# Substitutions in an antibody Fv against a Brachyspira TPR protein

The antibody Fv covered a mostly helical surface of a TPR domain-containing protein from Brachyspira, where exposed hydrophobic side chains lay among charged ones. All structures and binding effects described here came from computation, not from experiment.

Target sequence: MTEELRTRIEKLIEEKHFEEAIKLCDEAIEKYDKDEDAYFLKANCYFELEDYNAAIENLNKVIELNPNSEKAYFNRAISKAKSEMYEEAIKDYDKAIELNSNDEVYYINRGVSKSNLERYVSNTSNRPSHNSE

Starting Fv: VH: EVQLVESGGGLVQPGGSLRLSCAASGFTYDFDTFHWVRQAPGKGLEWVASIIPNDDLTSYADSVKGRFTISADTSKNTAYLQMNSLRAEDTAVYYCARRNVVLDYYDTRFLAYWGQGTLVTVSS VL: DIQMTQSPSSLSASVGDRVTITCRASQSIDNYLAWYQQKPGKAPKLLIYSASKLQSGVPSRFSGSRSGTDFTLTISSLQPEDFATYYCQQAANFIRTFGQGTKVEIK

Co-folded model of the target and the binder:
């Protein structure tokens, strides 16, 4: 997409006009169905609308178009974590770290999913004390 | 209520050692990053060290590398800064700081929570 | 290391003035920049994160912007409580780097 259109979409996202931003992303995809930026921005909109399945689907497309996009793996991990898919989120965080090992945020958010996975397992097995398994 | 409380500051001779503590309370996660930031009297802020406790991943400013060691005890939600081979230029107020972890998706990598600081004076 | 060059080192202003403080990063840091306010004897307070986003509880007269590696903090109408020292900080990696600070004083 043009830089001008990207700026318009990003402004709509900042203003929380997510459905309108998605429409512009769809127009960009209609013109060029391999527009990585359009799928990425669309995924961000779906995430903000709490449609995590739609966010994941669009990020799958981003990763298909660019397998080295550490940001796409990171954002897909967050969407998976919001869907309580903690093991799958951890795998995507691991990939983001593999592609960029110098970002503190990838490690911290992986730690959140690891902690939530531990709590999830504990709840199905009667919760142990804070420092036990 | 989120709170960070530093302790262990004091007067120490050049070449001496001191251990600072940062007790955290009210945070959702006990594995969150701890940062130490210092400020010499009348000077600006200088980042010193950080730890990601779950990964035992530490980073240091060049000015302290080899002399300072950051560590954490997640069971006590406490970070430590072991300061060895102290020099006059290490004289500063030492702040403990943490990022906001409440948002479990997009990044708030910025230091939203700060303690009141503890003074370290390195003087003969 | 990523160096942050902050200017000016100090400025004098009157209540109601528009104040502008700048930071330049030695390399691309994306939007991973924060602005902090510090009053004497107090810990720093986060004002702006991600270059332009206002921290909760911070008055709307504070704003941040980015142009490439150049970052700006603006106070649209200076208030008596805004006389303080301001620091930028990059957070693009594990190592944090602060600008040297800008002291905003009463004219």
């Amino acid at each position: 997409m043009t830089e001008e259109l990207r700026t318009r979409i990003e402004k709509l996202i900042e203003e929380k006009h997510f459905e309108e931003a998605i429409k512009l992303c769809d127009e960009a995809i209609e013109k060029y169905d391999k527009d990585e930026d359009a799928y990425f921005l669309k995924a961000n909109c779906y995430f903000e609308l709490e449609d995590y399945n739609a966010a994941i689907e669009n990020l799958n497309k981003v990763i298909e178009l660019n397998p080295n996009s550490e940001k796409a793996y990171f954002n897909r991990a967050i969407s998976k974590a919001k869907s309580e898919m903690y093991e799958e989120a951890i795998k995507d965080y691991d990939k983001a770290i593999e592609l960029n090992s110098n970002d503190e945020v990838y490690y911290i958010n992986r730690g959140v999913s690891k902690s939530n996975l531990e709590r999830y397992v504990s709840n199905t097995s009667n919760r142990p004390s804070h420092n036990s398994e | 209520e989120v709170q960070l409380v530093e302790s262990g500051g004091g007067l120490v001779q050049p070449g001496g050692s001191l251990r600072l503590s940062c007790a955290a309370s009210g945070f959702t996660y006990d594995f969150d990053t701890f940062h130490w930031v210092r400020q010499a009297p009348g000077k600006g802020l200088e980042w010193v060290a950080s730890i990601i406790p779950n990964d035992d991943l530490t980073s240091y400013a060049d000015s302290v590398k080899g002399r300072f060691t950051i560590s954490a005890d997640t069971s006590k939600n406490t970070a430590y800064l072991q300061m060895n081979s102290l020099r006059a230029e290490d004289t500063a107020v030492y702040y403990c700081a943490r990022r906001n972890v409440v948002l479990d998706y997009y990044d708030t990598r910025f230091l939203a929570y700060w303690g009141q600081g503890t003074l370290v004076t390195v003087s003969s | 290391d990523i160096q942050m060059t902050q200017s000016p080192s100090s400025l004098s202003a009157s209540v109601g003035d528009r104040v502008t403080i700048t930071c330049r990063a030695s390399q691309s840091i994306d939007n991973y920049l924060a602005w902090y306010q510090q009053k004497p004897g107090k810990a720093p307070k986060l004002l702006i994160y991600s270059a332009s986003k206002l921290q909760s509880g911070v008055p709307s007269r504070f704003s941040g912007s980015r142009s490439g590696t150049d970052f700006t903090l603006t106070i649209s109408s200076l208030q008596p409580e805004d006389f303080a020292t301001y620091y930028c900080q990059q957070a693009a990696n594990f190592i944090r780097t602060f600008g040297q600070g800008t002291k905003v004083e009463i004219k």

Binder residues are marked HC (heavy chain) or LC (light chain), and unmarked residues belong to the target. Numbering runs sequentially along each chain rather than following an antibody scheme.

Initially, HC Thr33, HC His35 and LC Arg96 made polar contacts with Glu104. CDR-H2 covered Tyr107, while CDR-H3 reached across to Phe47 and Ile78.

## Trial 1: HC F31Y+Y106L

HC Phe31 in CDR-H1 rested against Gly111, Val112 and Ser115, and HC Tyr106 in CDR-H3 against Phe47. Replacing both left predicted affinity about the same, so the starting design was retained. HC Tyr31 kept only Gly111 and HC Leu106 found no lasting partner. New packing of HC Tyr105 against Asn44 and Asn75 may have offset these losses.

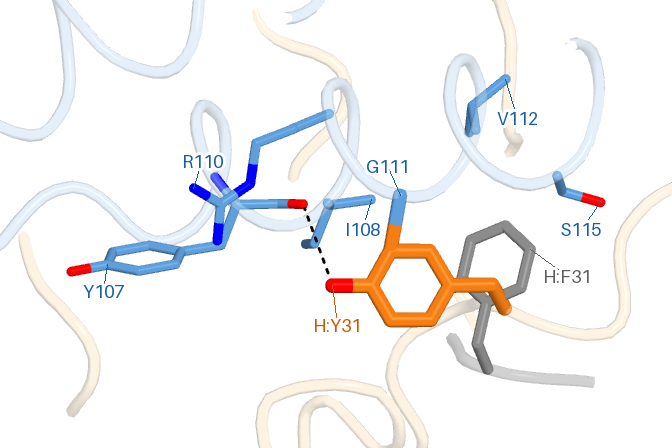
HC F31Y, with the old side chain gray, the new one orange, and target residues including Gly111, Val112 and Ser115 blue. Only one of the repeated predictions is pictured each time, with dashes for its possible hydrogen bonds; the text follows the consensus of the predictions, so the two can differ.

## Trial 2: HC D30I

Isoleucine replaced HC Asp30, a CDR-H1 residue without a persistent target contact. The variant was predicted to bind about as tightly and was set aside. The isoleucine also stayed unengaged. Elsewhere, HC Leu103 gained packing while HC His35 lost its hydrogen bond to Glu104, among changes that perhaps cancelled out.

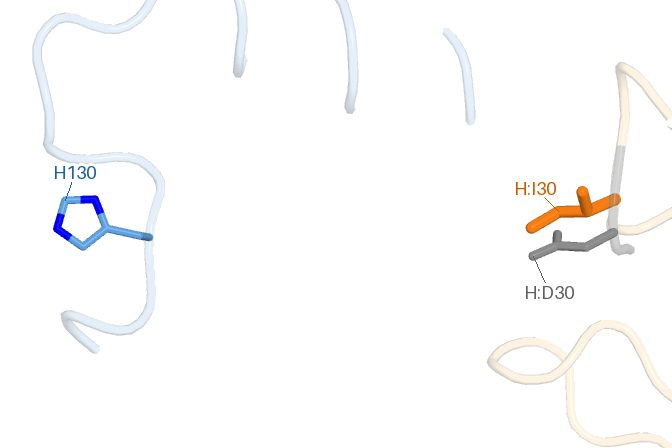
HC D30I, shown with target His130.

## Trial 3: HC Y106D

HC Tyr106, which lay against Phe47, became aspartate. Predicted affinity increased, making this the best design so far.

HC Asp106 held no regular contact, but the Fv shifted. HC Tyr105 left Lys82 and gained Asn44 and Asn75, while HC Asp104 approached the like-charged Glu48. Removing one ring may have let its neighbour settle better. However, the same contacts changed without benefit in trial 1, where leucine was paired with HC F31Y, so they cannot fully explain the gain.

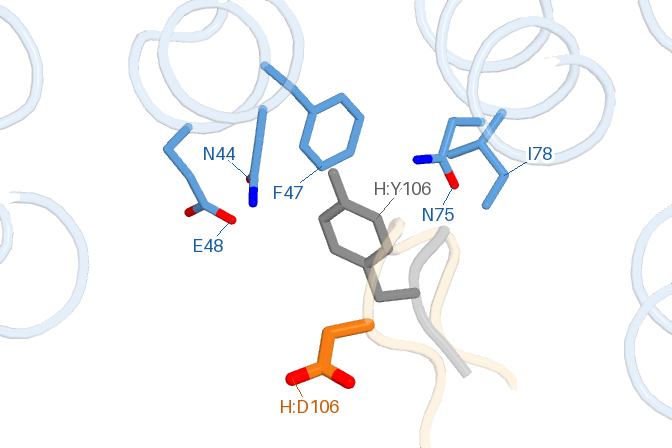
HC Y106D, shown with target Asn44, Phe47, Glu48, Asn75 and Ile78.

## Trial 4: HC R99K + LC R96E

HC Arg99 in CDR-H3 touched Ile108, and LC Arg96 in CDR-L3 formed a salt bridge with Glu104. The double substitution made little difference to predicted binding and was not kept. LC Glu96 placed a negative charge beside Glu104, but HC Lys99 took over the salt bridge, plausibly compensating for the repulsion.

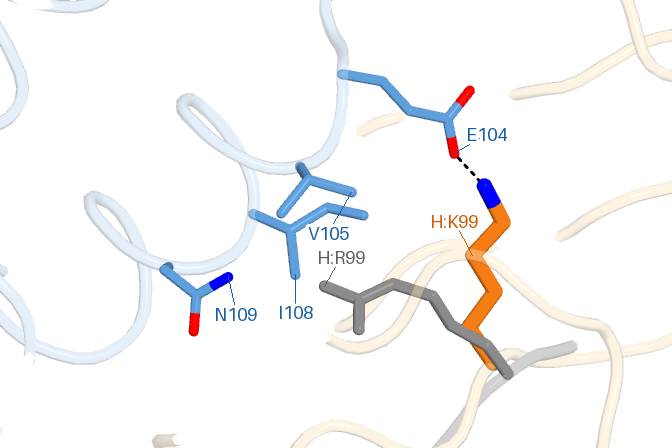
HC R99K, shown with target Glu104, Val105, Ile108 and Asn109.

## Trial 5: HC L57F+D107Y

HC Leu57 in CDR-H2 contacted Tyr107, while HC Asp107 in CDR-H3 touched Val105 and hydrogen-bonded to Asn109. With aromatic residues at both positions, the Fv was a far poorer predicted binder, and the pair was dropped.

HC Phe57 still met Tyr107, but HC Tyr107 kept neither of the aspartate's contacts, and the Fv moved. A bulky ring may not have fitted beside Val105, although neither substitution was tested alone.

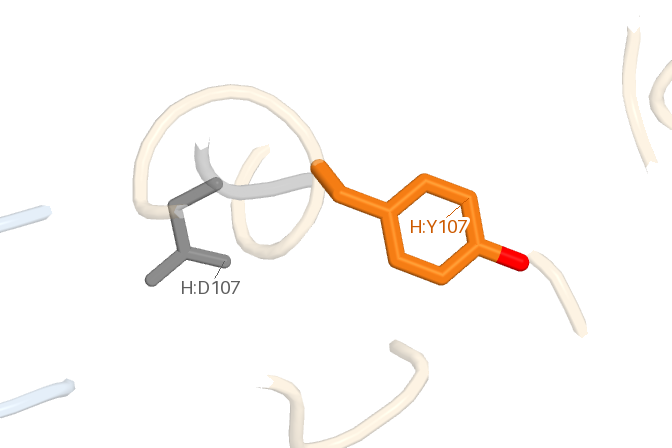
HC D107Y, with the old binder overlaid on the new pose and no target residue near enough to draw.

## Trial 6: HC T33S

HC Thr33 in CDR-H1 both packed against Glu104 and hydrogen-bonded to it. Predicted affinity was essentially unchanged with serine, and threonine stayed. Serine lost the packing but preserved the hydrogen bond, suggesting that the methyl group contributed little.

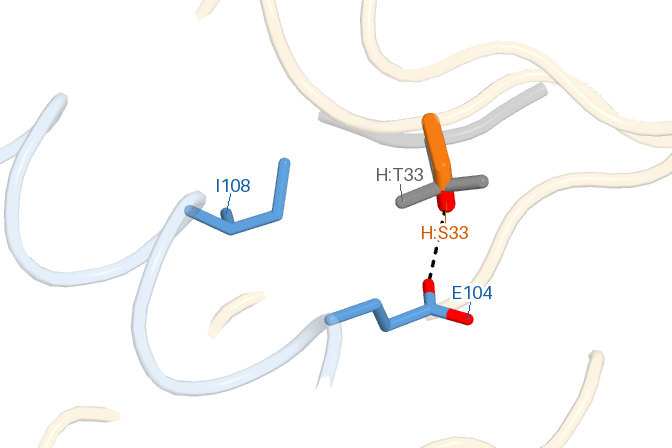
HC T33S, shown with target Glu104 and Ile108.

## Trial 7: HC R99N

HC Arg99, lying against Ile108, was exchanged for the shorter, neutral asparagine. This was predicted neither to stabilize nor to destabilize the complex and was not adopted. HC Asn99 only grazed Ile108, so the arginine's packing was probably dispensable.

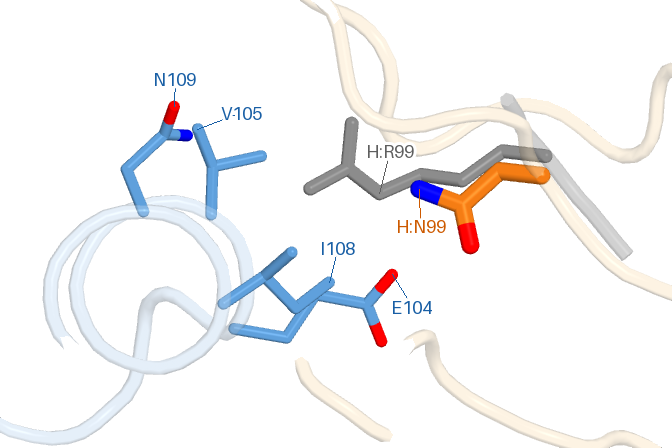
HC R99N, shown with target Glu104, Val105, Ile108 and Asn109.

## Trial 8: HC L103I

HC Leu103 in CDR-H3 contacted Asn109 and Val112. Its isomer gave a comparable predicted binder, so leucine remained. HC Ile103 kept both contacts, reached Ile78 and Lys82, and made a backbone hydrogen bond to Lys82. HC Ile52 meanwhile lost Ile108, which may have offset the gains.

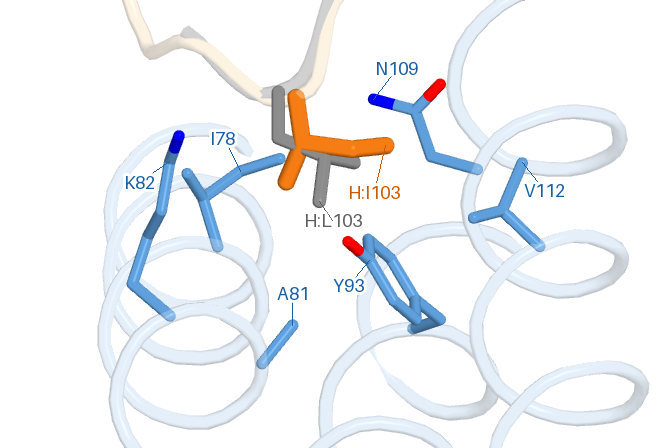
HC L103I, shown with target Ile78, Lys82, Asn109 and Val112.

## Trial 9: HC V101H

Histidine replaced HC Val101, a CDR-H3 residue that only brushed Ile108, Asn109 and Val112. Predicted binding held level, and the substitution was not retained. HC His101 made no consistent contact, and HC Leu103 lost Val112. Such light contacts apparently cost little to give up.

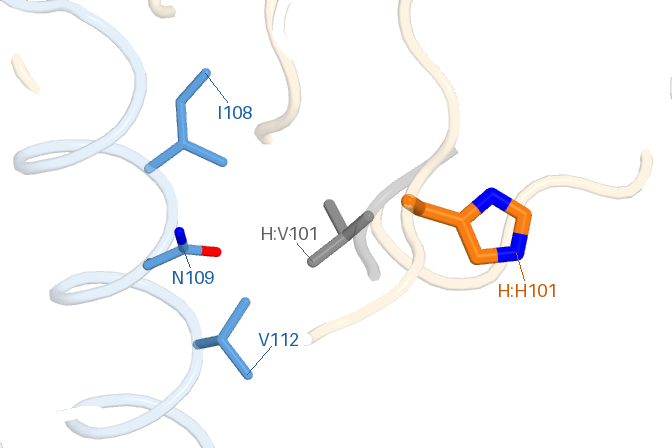
HC V101H, shown with target Ile108, Asn109 and Val112.

## Trial 10: HC D55E+Y105P

HC Asp55 in CDR-H2 touched Tyr107 and formed a salt bridge with Arg110. HC Tyr105 nestled among Asn44, Phe47, Leu59, Asn75 and Ile78 and hydrogen-bonded to Ser79. The double variant was predicted to bind more weakly and was discarded.

In a shifted pose, the longer HC Glu55 added contacts with Gly111 and a salt bridge to Lys114, but HC Pro105 reached only Phe74 and Ile78. Losing the tyrosine's ring and hydroxyl probably outweighed the glutamate's gains, though the two effects were not separated.

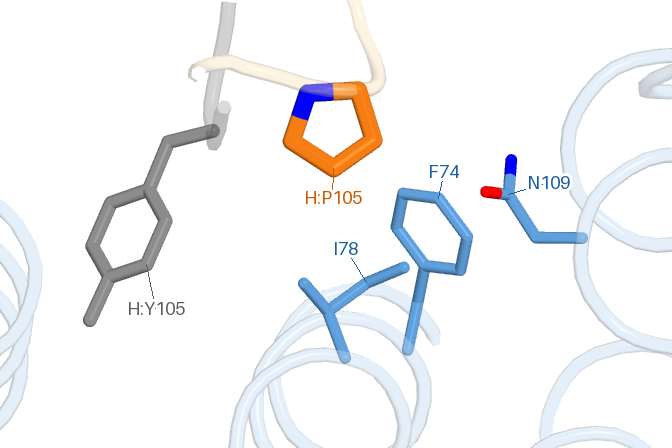
HC Y105P, with the old binder overlaid on the new pose, beside target Phe74, Ile78 and Asn109.

## Trial 11: HC D107P + LC F94M

HC Asp107 contacted Val105 and Asn109, while LC Phe94 in CDR-L3 lay across Asn102, Asp103, Glu104 and Tyr107. Together the substitutions were predicted to stabilize the complex, and both joined HC Y106D in the best design so far.

HC Pro107 gave up the Asn109 hydrogen bond but packed against Phe74 as well as Val105. LC Met94 kept all four partners and formed a backbone-to-backbone hydrogen bond with Asn102. Proline's compact nonpolar ring may have suited its hydrophobic neighbours, and flexible methionine may have eased the backbone's approach. Neither can be credited alone.

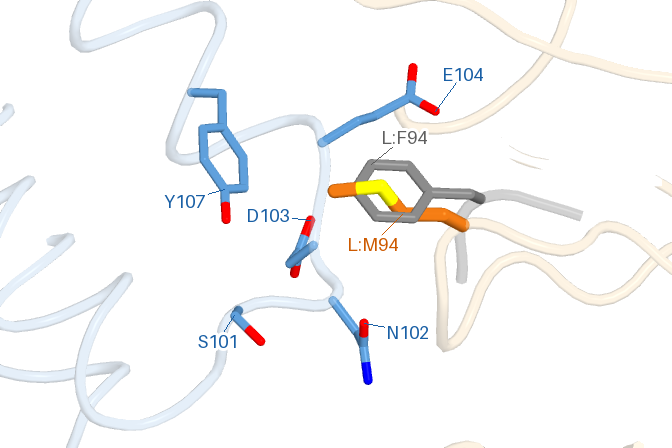
LC F94M, shown with target Asn102, Asp103, Glu104 and Tyr107.

## Trial 12: HC D32K+V102H

HC Asp32 in CDR-H1 sat near the like-charged Glu104, and HC Val102 in CDR-H3 scarcely reached Asn109. Predicted affinity decreased sharply when both were replaced, and the pair was rejected.

HC Lys32 formed no salt bridge, HC His102 remained marginal, and HC Thr33 lost its hydrogen bond and packing with Glu104. Disturbing that polar network may have cost more than relieving the repulsion gained, and either substitution could have been responsible.

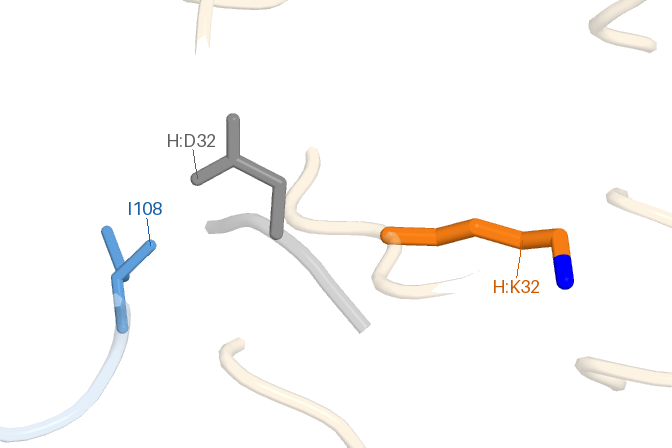
HC D32K, shown with target Ile108.

## Trial 13: HC L103V

HC Leu103, by now touching only Val112, was shortened to valine. The result was a better predicted binder and became the best design so far.

HC Val103 traded Val112 for Ile78 and Lys82, with a backbone hydrogen bond to the latter, and the backbone of HC Val102 bonded to Asn109. Isoleucine, also β-branched, had reached Ile78 and Lys82 without benefit. Valine's smaller size, the extra backbone bond or the intervening substitutions might explain the difference.

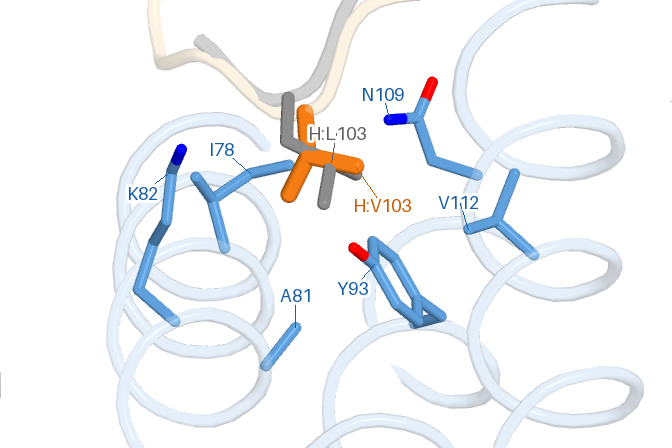
HC L103V, shown with target Ile78, Lys82, Asn109 and Val112.

## Trial 14: HC R99H

At this stage HC Arg99 formed a salt bridge with Glu104 besides touching Ile108. Histidine left predicted affinity much as it was and was not carried forward. HC His99 hydrogen-bonded to Glu104, perhaps an adequate replacement, although HC Val102 lost its bond to Asn109.

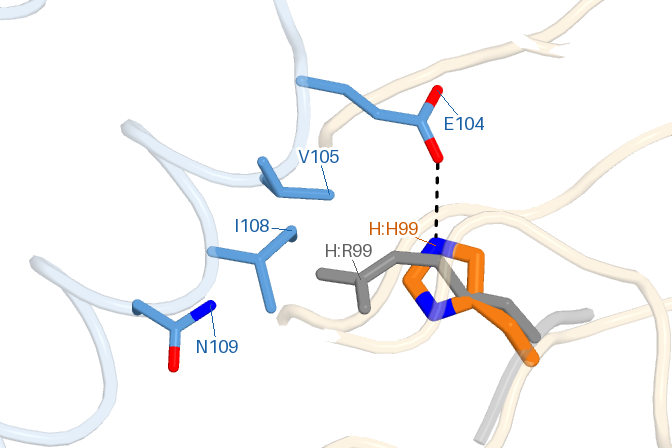
HC R99H, shown with target Glu104, Val105, Ile108 and Asn109.

## Trial 15: LC Y32W

LC Tyr32 in CDR-L1 made only glancing contact with Lys71. With tryptophan there, the Fv was predicted to bind much more weakly, so tyrosine stayed. LC Trp32 found no stable partner, and the Fv repositioned, separating HC Arg99 from Glu104, HC Val101 from Ile108 and HC Val102 from Asn109. The larger ring may have acted indirectly by displacing CDR-H3.

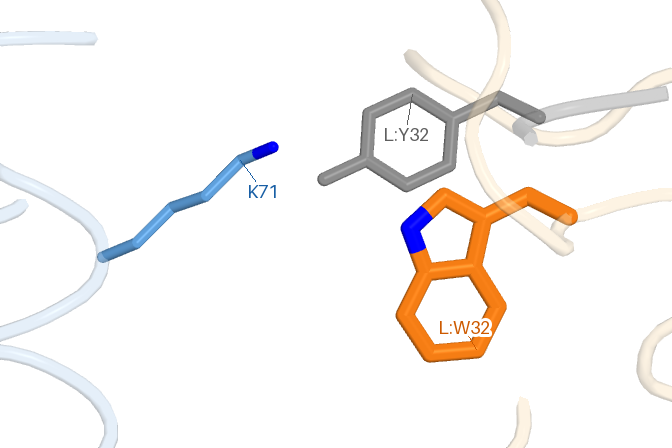
LC Y32W, shown with target Lys71.

## The final design: HC L103V+Y106D+D107P + LC F94M

The design from trial 13 was the best overall. It was a far better predicted binder than the starting Fv, and its interface was modelled with confidence.

Final Fv: VH: EVQLVESGGGLVQPGGSLRLSCAASGFTYDFDTFHWVRQAPGKGLEWVASIIPNDDLTSYADSVKGRFTISADTSKNTAYLQMNSLRAEDTAVYYCARRNVVVDYDPTRFLAYWGQGTLVTVSS VL: DIQMTQSPSSLSASVGDRVTITCRASQSIDNYLAWYQQKPGKAPKLLIYSASKLQSGVPSRFSGSRSGTDFTLTISSLQPEDFATYYCQQAANMIRTFGQGTKVEIK

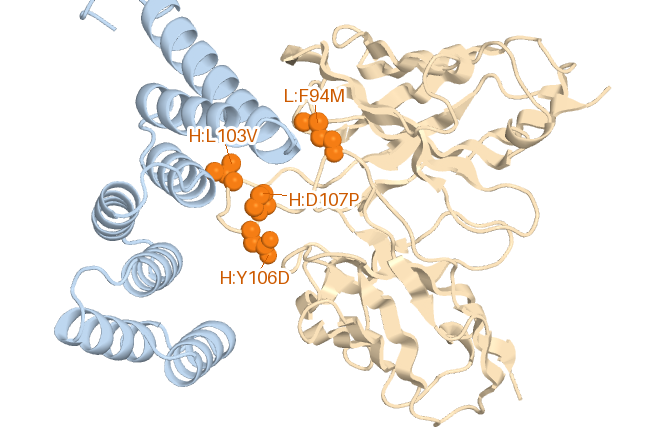
The final complex, with the target pale blue, the binder pale orange, and side chains that differ from the start as orange spheres.

## What this target wants from a binder

The predictions favored a CDR-H3 with one well-seated aromatic residue, HC Tyr105, against Phe47 and Ile78. Around it they preferred valine at HC 103, aspartate over tyrosine at HC 106, and proline at HC 107, the last tested only together with methionine at LC 94.

The favored models also surrounded Glu104 with hydrogen-bond donors at HC 33 and HC 35 and a nearby positive charge, though HC 99 tolerated several side chains. They covered Tyr107 with nonpolar HC Ile52 and HC Leu57, and kept salt bridges from HC Asp55 to Arg110, HC Arg109 to Asp103 and LC Asp30 to Lys71.

The predictions disfavored tryptophan at LC 32 and the HC pairs L57F+D107Y, D55E+Y105P and D32K+V102H. All the largest predicted losses followed the introduction of bigger side chains, even at positions that had hardly touched the target.